Q: The target is Enhancer of rudimentary homolog from Oomycota, and the binder is a 72-residue minibinder.

Target sequence: MEYRKSKHTIILVQYTEDPNSRTYLDFESVNGAMDGVVKMYEAKLKQLNPSKRNITYDIQDLYNYIDSLADLSTLVLDLETKTYLPSGKEWIKKKIFQVLRNQAS

Starting design: QTAEEIARRVFRMLKKRGMSVEAFEKSGRTVARILLEYQFPGVRKREREEIEKLLDEFLEELKREEAAKAAQ

Folding the sequences together gives this model.
């Protein structure tokens, strides 16, 4: 049985300095994973501001959130080699910027 | 909580993705090890040996499933 033709993307995250806060999330694509990271931040904002109807932030606020995580990295399936390639916070920030720019109205 | 519980979640994810014996031996084993060790803080030699045992068991499961599919 063959792989799906998607770039399976795994997010490794440690939310705090407590190693027990480590977990992973997986997605069918890099874009899906980047949206997942954005949604992690938006969920944090909603938690901190539960009475606000609308949450707004700029890209630097999101980057600061990413930097505040004790660890954040990806494993992205390379469809040609069928191996997972690791990337870190800086790569993730660049990819998120690309995704958000392409979605800009 | 336990290595076995964490491993079952990881292995379920890999099976859902259609992990093959070939893909597991090439790279999936390493990915699974990373995910298990990441979620099992304070990993020592004993826990690493348990993780390798769980990975071996999963590989044998994959082999049995592929053999069964080939036989129909």
């Amino acid at each position: 049985m063959e792989y799906r033709k998607s770039k399976h993307t795994i997010i490794l995250v440690q939310y705090t300095e407590d190693p027990n806060s480590r977990t992973y999330l997986d997605f069918e694509s890099v874009n899906g994973a980047m949206d997942g990271v954005v949604k992690m931040y938006e969920a944090k904002l909603k938690q901190l501001n539960p009475s606000k109807r609308n949450i707004t932030y700029d890209i630097q606020d999101l980057y600061n959130y990413i930097d505040s995580l004790a660890d954040l990295s990806t494993l992205v399936l390379d469809l040609e080699t069928k191996t997972y390639l690791p990337s870190g916070k800086e790569w993730i920030k660049k990819k998120i910027f690309q995704v958000l720019r392409n979605q800009a109205s | 909580q336990t290595a076995e519980e964490i491993a079952r979640r990881v292995f379920r994810m890999l099976k859902k993705r259609g992990m093959s014996v070939e893909a597991f031996e090439k790279s999936g084993r390493t990915v699974a090890r990373i995910l298990l060790e990441y979620q099992f803080p304070g990993v020592r030699k004993r826990e690493r040996e348990e993780i390798e045992k769980l990975l071996d068991e999963f590989l044998e499961e994959l082999k049995r499933e592929e053999a069964a599919k080939a036989a129909q």

How does this design sit on the target?

A: The structures and outcomes here are all computed, not measured. From the binder's first helix, V10 rests on target Y24, M13 spans target H8, Y24 and D26, and R17 reaches target S6, H8 and E28. Binder S27, in a loop, meets target K82 and T83. Along the third helix, V31, L35, Y38 and Q39 lie across the target's strands, and binder P41 touches target P19. Each round alters the current lead, initially this design.

Q: What does R17L do?

A: It is far inferior by the score. Arginine forms a salt bridge with target E28 and a hydrogen bond to S6. Leucine's side chain can make neither, and the binder cannot be placed reliably.

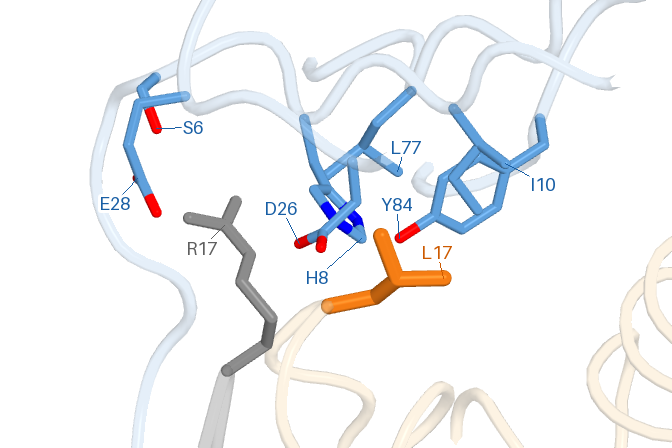
R17L overlaid on the earlier pose, with the old side chain gray, the new one orange, and target residues including S6, H8 and E28 blue. Only one of the repeated predictions is pictured each time, with dashes for its possible hydrogen bonds; the text goes by what most predictions agree on, which may be fewer bonds.

Q: And S27R?

A: This too is far inferior. Serine hydrogen-bonds to the backbone of target K82 and lies against T83. Arginine yields no dependable pose, perhaps because it is too long for such a close approach.

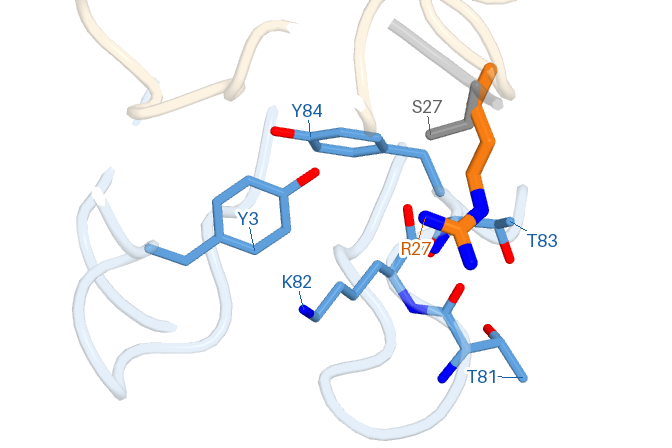
S27R overlaid on the earlier pose, near target K82, T83 and Y84.

Q: How does R17W fare?

A: By the score, it is greatly inferior. Tryptophan cannot reproduce the salt bridge to target E28, and the placement is uncertain. Bulk seems no substitute for arginine's charge.

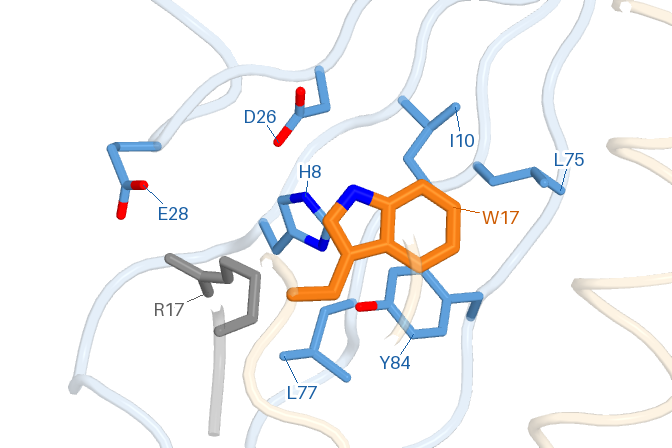
R17W overlaid on the earlier pose, near target H8, D26 and E28.

Q: What about V10R?

A: The variant is inferior. Arginine keeps valine's contact with target Y24 and adds a hydrogen bond to it. Elsewhere, contacts form with target F27, K82 and Y84, while binder P41 leaves target P19. These shifts do not clearly explain the decline.

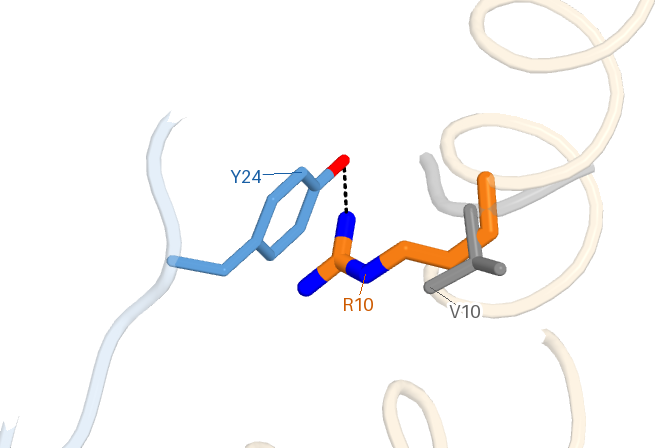
V10R beside target Y24.

Q: What happens with M13L?

A: It comes out far inferior by the score. Leucine still touches target H8 and D26 but misses Y24, which also loses binder V10. Methionine's longer, unbranched chain may be needed to span this patch.

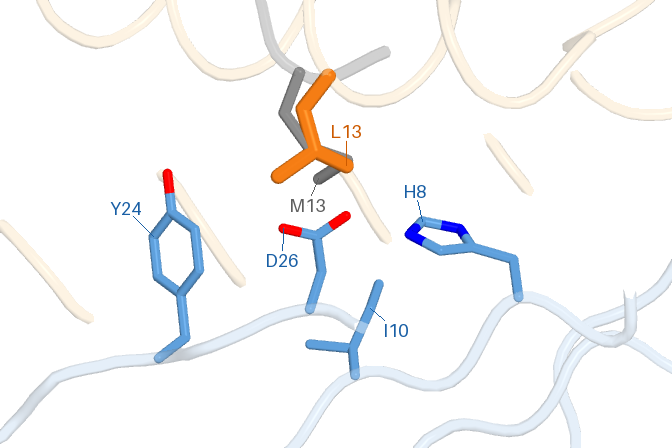
M13L with target H8, I10, Y24 and D26.

Q: And R9I?

A: The score is about level, so the change is not kept. Both side chains only graze target Y24, and small contact shifts elsewhere bring no net benefit.

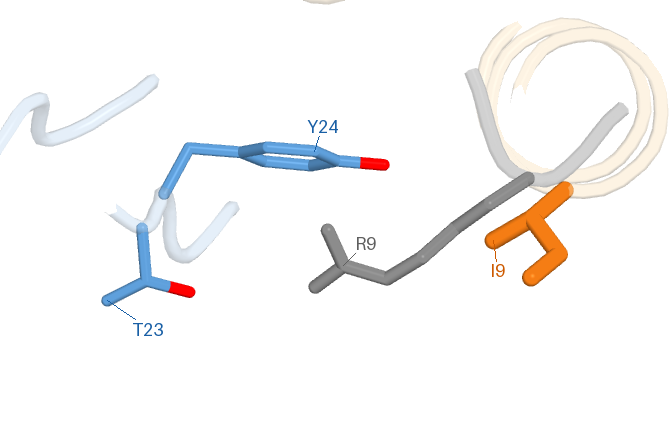
R9I near target T23 and Y24.

Q: What comes of L35P?

A: A far inferior design. Leucine sits on a hydrophobic patch formed by target I10, L12 and Y24, whereas the proline variant has no trustworthy pose. Proline lacks a backbone amide hydrogen and probably disrupts the third helix.

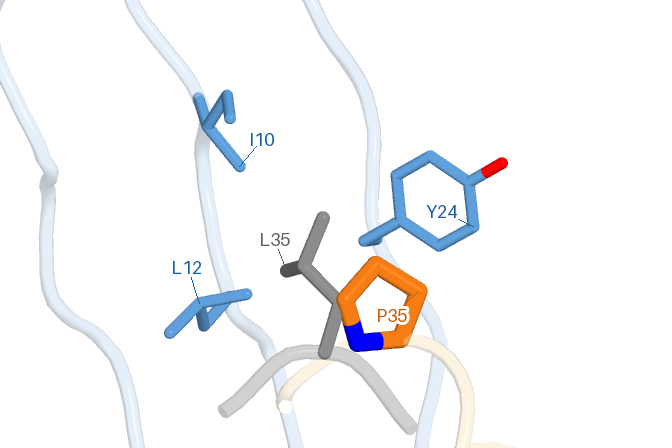
L35P with target I10, L12 and Y24.

Q: How does M13Q compare?

A: It is inferior by a wide margin. Glutamine touches and hydrogen-bonds to target Y24 but gives up H8 and D26, and binder V10 loses its contact. A polar tip apparently cannot replace methionine's broad packing, despite similar length.

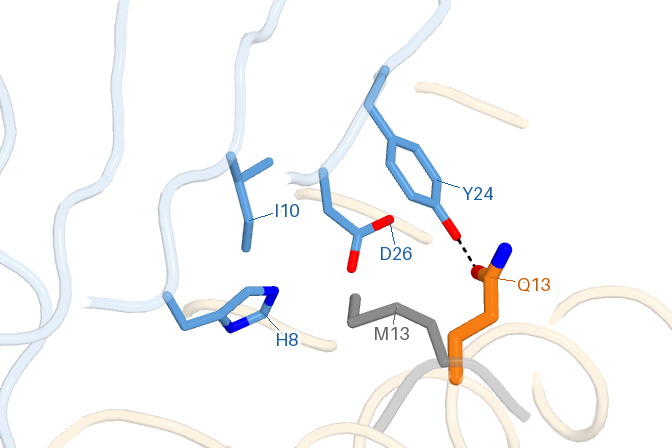
M13Q among target H8, I10, Y24 and D26.

Q: And M13N?

A: Also far inferior by the score. Asparagine hydrogen-bonds to target Y24 but retains none of methionine's packing, probably being too short and polar.

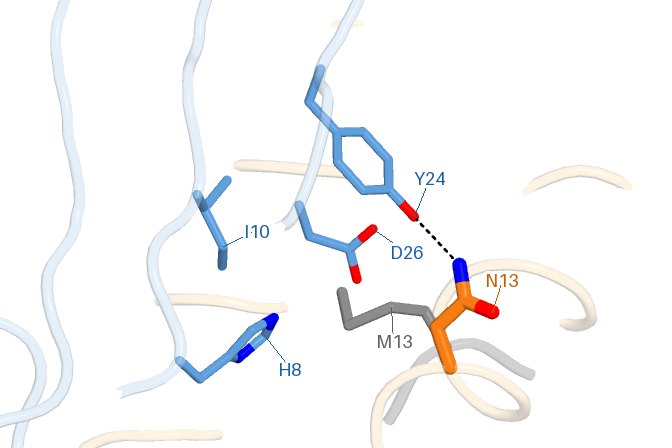
M13N beside target H8, I10, Y24 and D26.

Q: What does R9W do?

A: It proves far inferior. Arginine hardly reaches target Y24, yet tryptophan leaves the binder without a reliable placement. The contacts do not explain why.

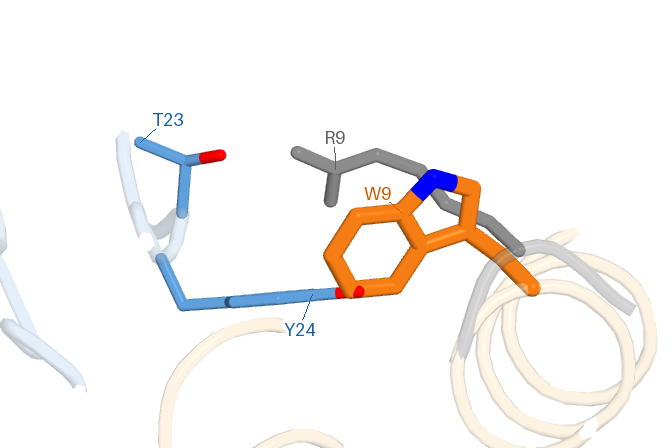
R9W overlaid on the earlier pose, near target T23 and Y24.

Q: What about I34R?

A: It is superior by the score and becomes the current lead. Isoleucine only skims target L12 and L75, while arginine settles against L12, plausibly using its long hydrocarbon stem. Binder V31 also gains target L75, and the hydrogen bond from binder S27 moves from the backbone of target K82 to that of Y84. Those two shifts also accompany R9I without benefit, so the L12 contact is the likelier cause.

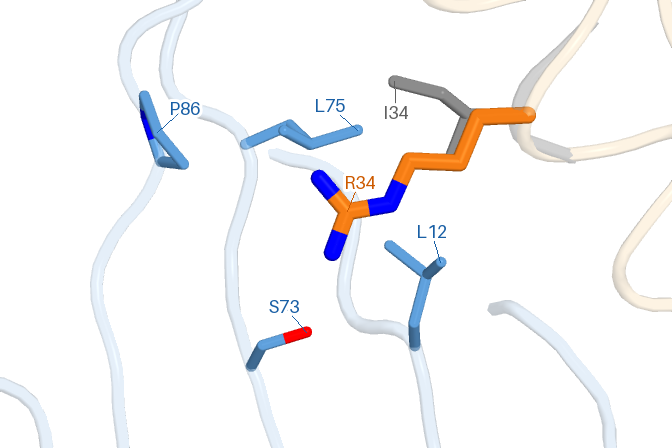
I34R with target L12, S73, L75 and P86.

Q: How does E22D fare?

A: Against the current lead, it is inferior. Glutamate forms a salt bridge with target K82, but aspartate holds no lasting contact, presumably because it is a carbon shorter. Binder R34 also slips off target L12.

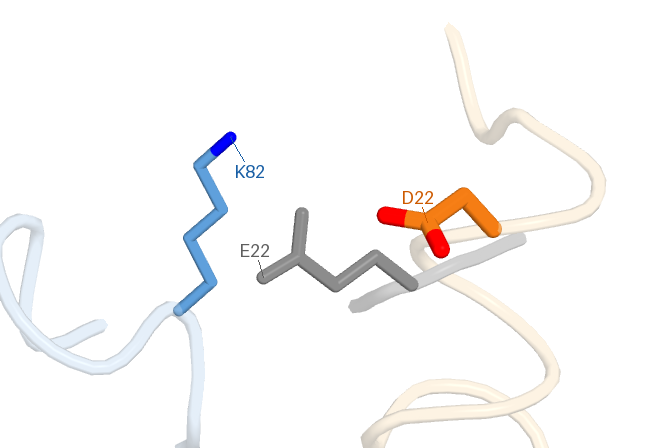
E22D near target K82.

Q: And A23I?

A: This change is superior by the score and joins I34R in the current lead. Alanine scarcely reaches target K82, whereas isoleucine lies against both L77 and K82. The larger hydrophobic group seems to fill space beside the leucine and the lysine's stem.

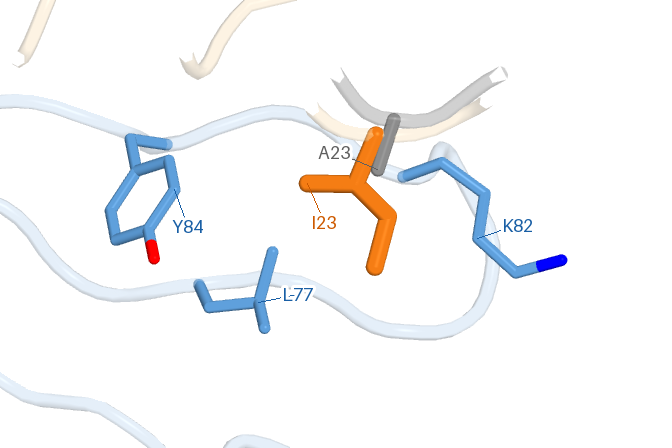
A23I with target L77, K82 and Y84.

Q: What happens with S27E?

A: The result is inferior. Glutamate keeps the contact with target T83 and the bond to the Y84 backbone, and adds packing on Y84. However, binder M19 loses target Y84 and binder I23 loses target L77, suggesting that a larger residue here displaces its neighbours.

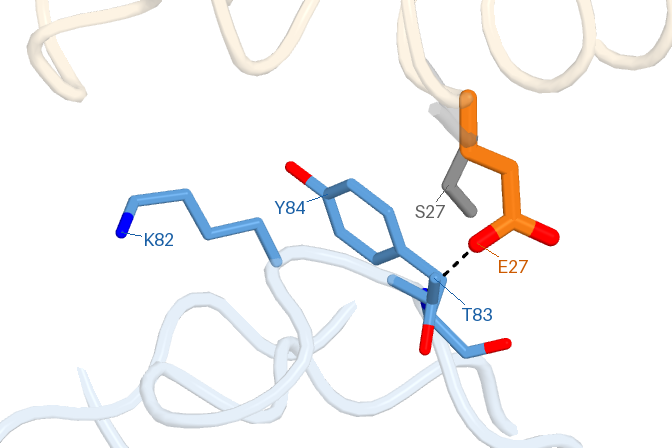
S27E beside target K82, T83 and Y84.

Q: What does Y38F do?

A: It roughly ties by the score, and tyrosine stays. Phenylalanine drops the hydrogen bonds to target D71 and the Q14 backbone but still contacts L12, V13, R22 and T23. The ring appears to matter more than the hydroxyl.

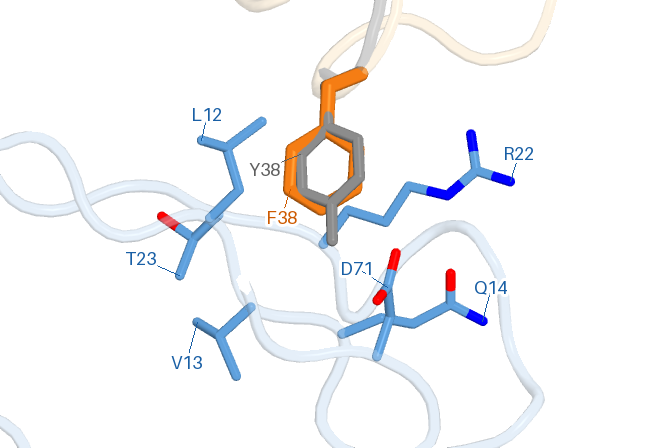
Y38F among target L12, V13, Q14, R22, T23 and D71.

Q: And V10I?

A: The score is essentially unchanged, so valine remains. Either residue rests on target Y24, and the extra carbon finds no new partner.

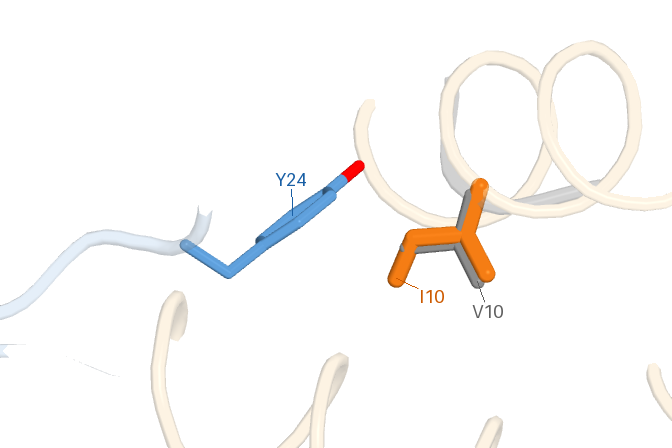
V10I beside target Y24.

Q: How does R17L behave in the current lead?

A: It is far inferior here as well. In this lead, arginine forms salt bridges with target D26 and E28. Leucine forfeits them, lying instead on target H8, I10, Y24 and D26, with a backbone hydrogen bond to R4. Binder R34 gains bonds to target D71 and S73, but binder V10 and M13 lose packing. The charge may help hold the first helix in position.

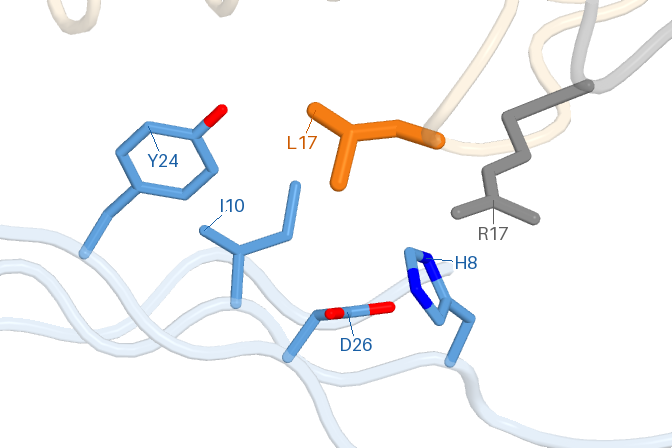
R17L with the old binder overlaid on the new pose, near target H8, I10, Y24 and D26.

Q: What about L35Y?

A: By the score, it is much inferior. Tyrosine keeps target Y24 but loses I10 and L12, while binder V10 and M13 also shed contacts. The ring is probably too bulky for the space leucine fills.

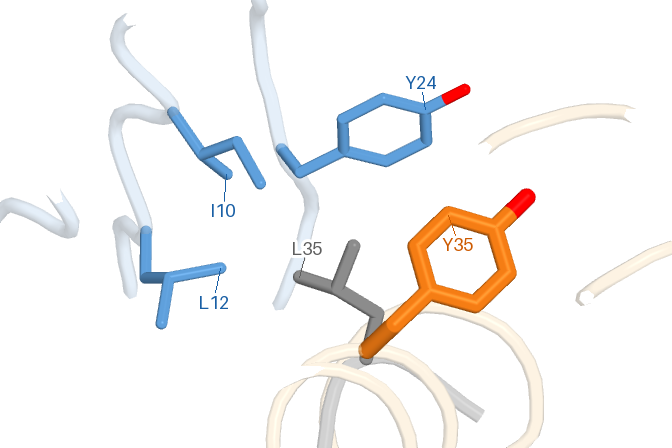
L35Y with target I10, L12 and Y24.

Q: And M13H?

A: That variant is inferior. Histidine touches and hydrogen-bonds to target D26 but leaves H8 and Y24, and binder V10, L35 and Y38 each lose some packing. Once more, a hydrogen bond seems a poor trade for methionine's flexible reach.

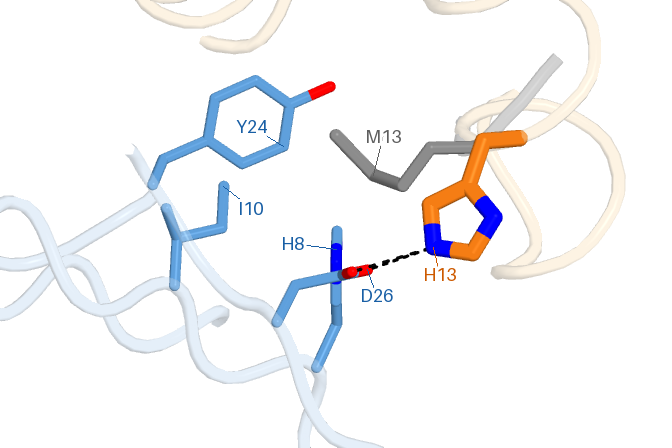
M13H among target H8, I10, Y24 and D26.

Q: Which design is best overall?

A: The one carrying I34R and A23I. It is far superior to the start by the score, and its interface is predicted with confidence.

Final design: QTAEEIARRVFRMLKKRGMSVEIFEKSGRTVARRLLEYQFPGVRKREREEIEKLLDEFLEELKREEAAKAAQ

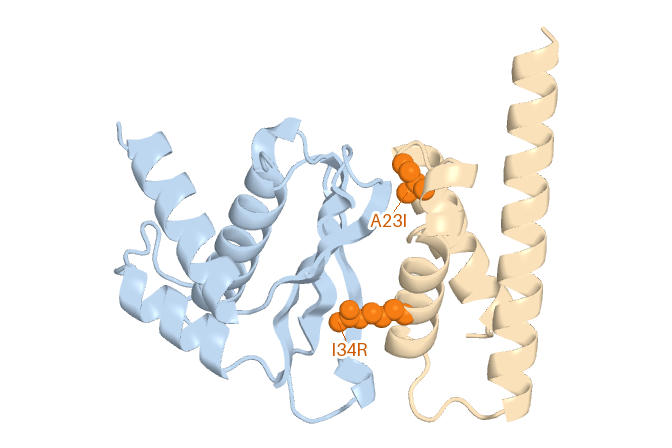
The whole final complex, with the target pale blue, the binder pale orange, and binder I23 and R34 as orange spheres.

Q: What does this target want from a binder?

A: The predictions favor closely fitted hydrophobic side chains across the target's strands, supported by salt bridges. At the centre, they prefer flexible binder M13 over target H8, Y24 and D26, binder L35 on target I10, L12 and Y24, and an aromatic ring at binder position 38, with or without its hydroxyl. Valine or isoleucine suits binder position 10.

Around that centre, they favor reach: binder R17 to target D26 and E28, binder E22 to target K82, binder I23 to target L77 and K82, and binder R34 to target L12. In the binder's loop, small S27 does better than either longer, charged replacement.

For predicted binding, the binder changes to avoid are removing the charge at 17, replacing methionine at 13, shortening the acid at 22, and placing proline or tyrosine at 35, arginine at 10 or tryptophan at 9. In these models, a new hydrogen bond does not make up for lost central packing.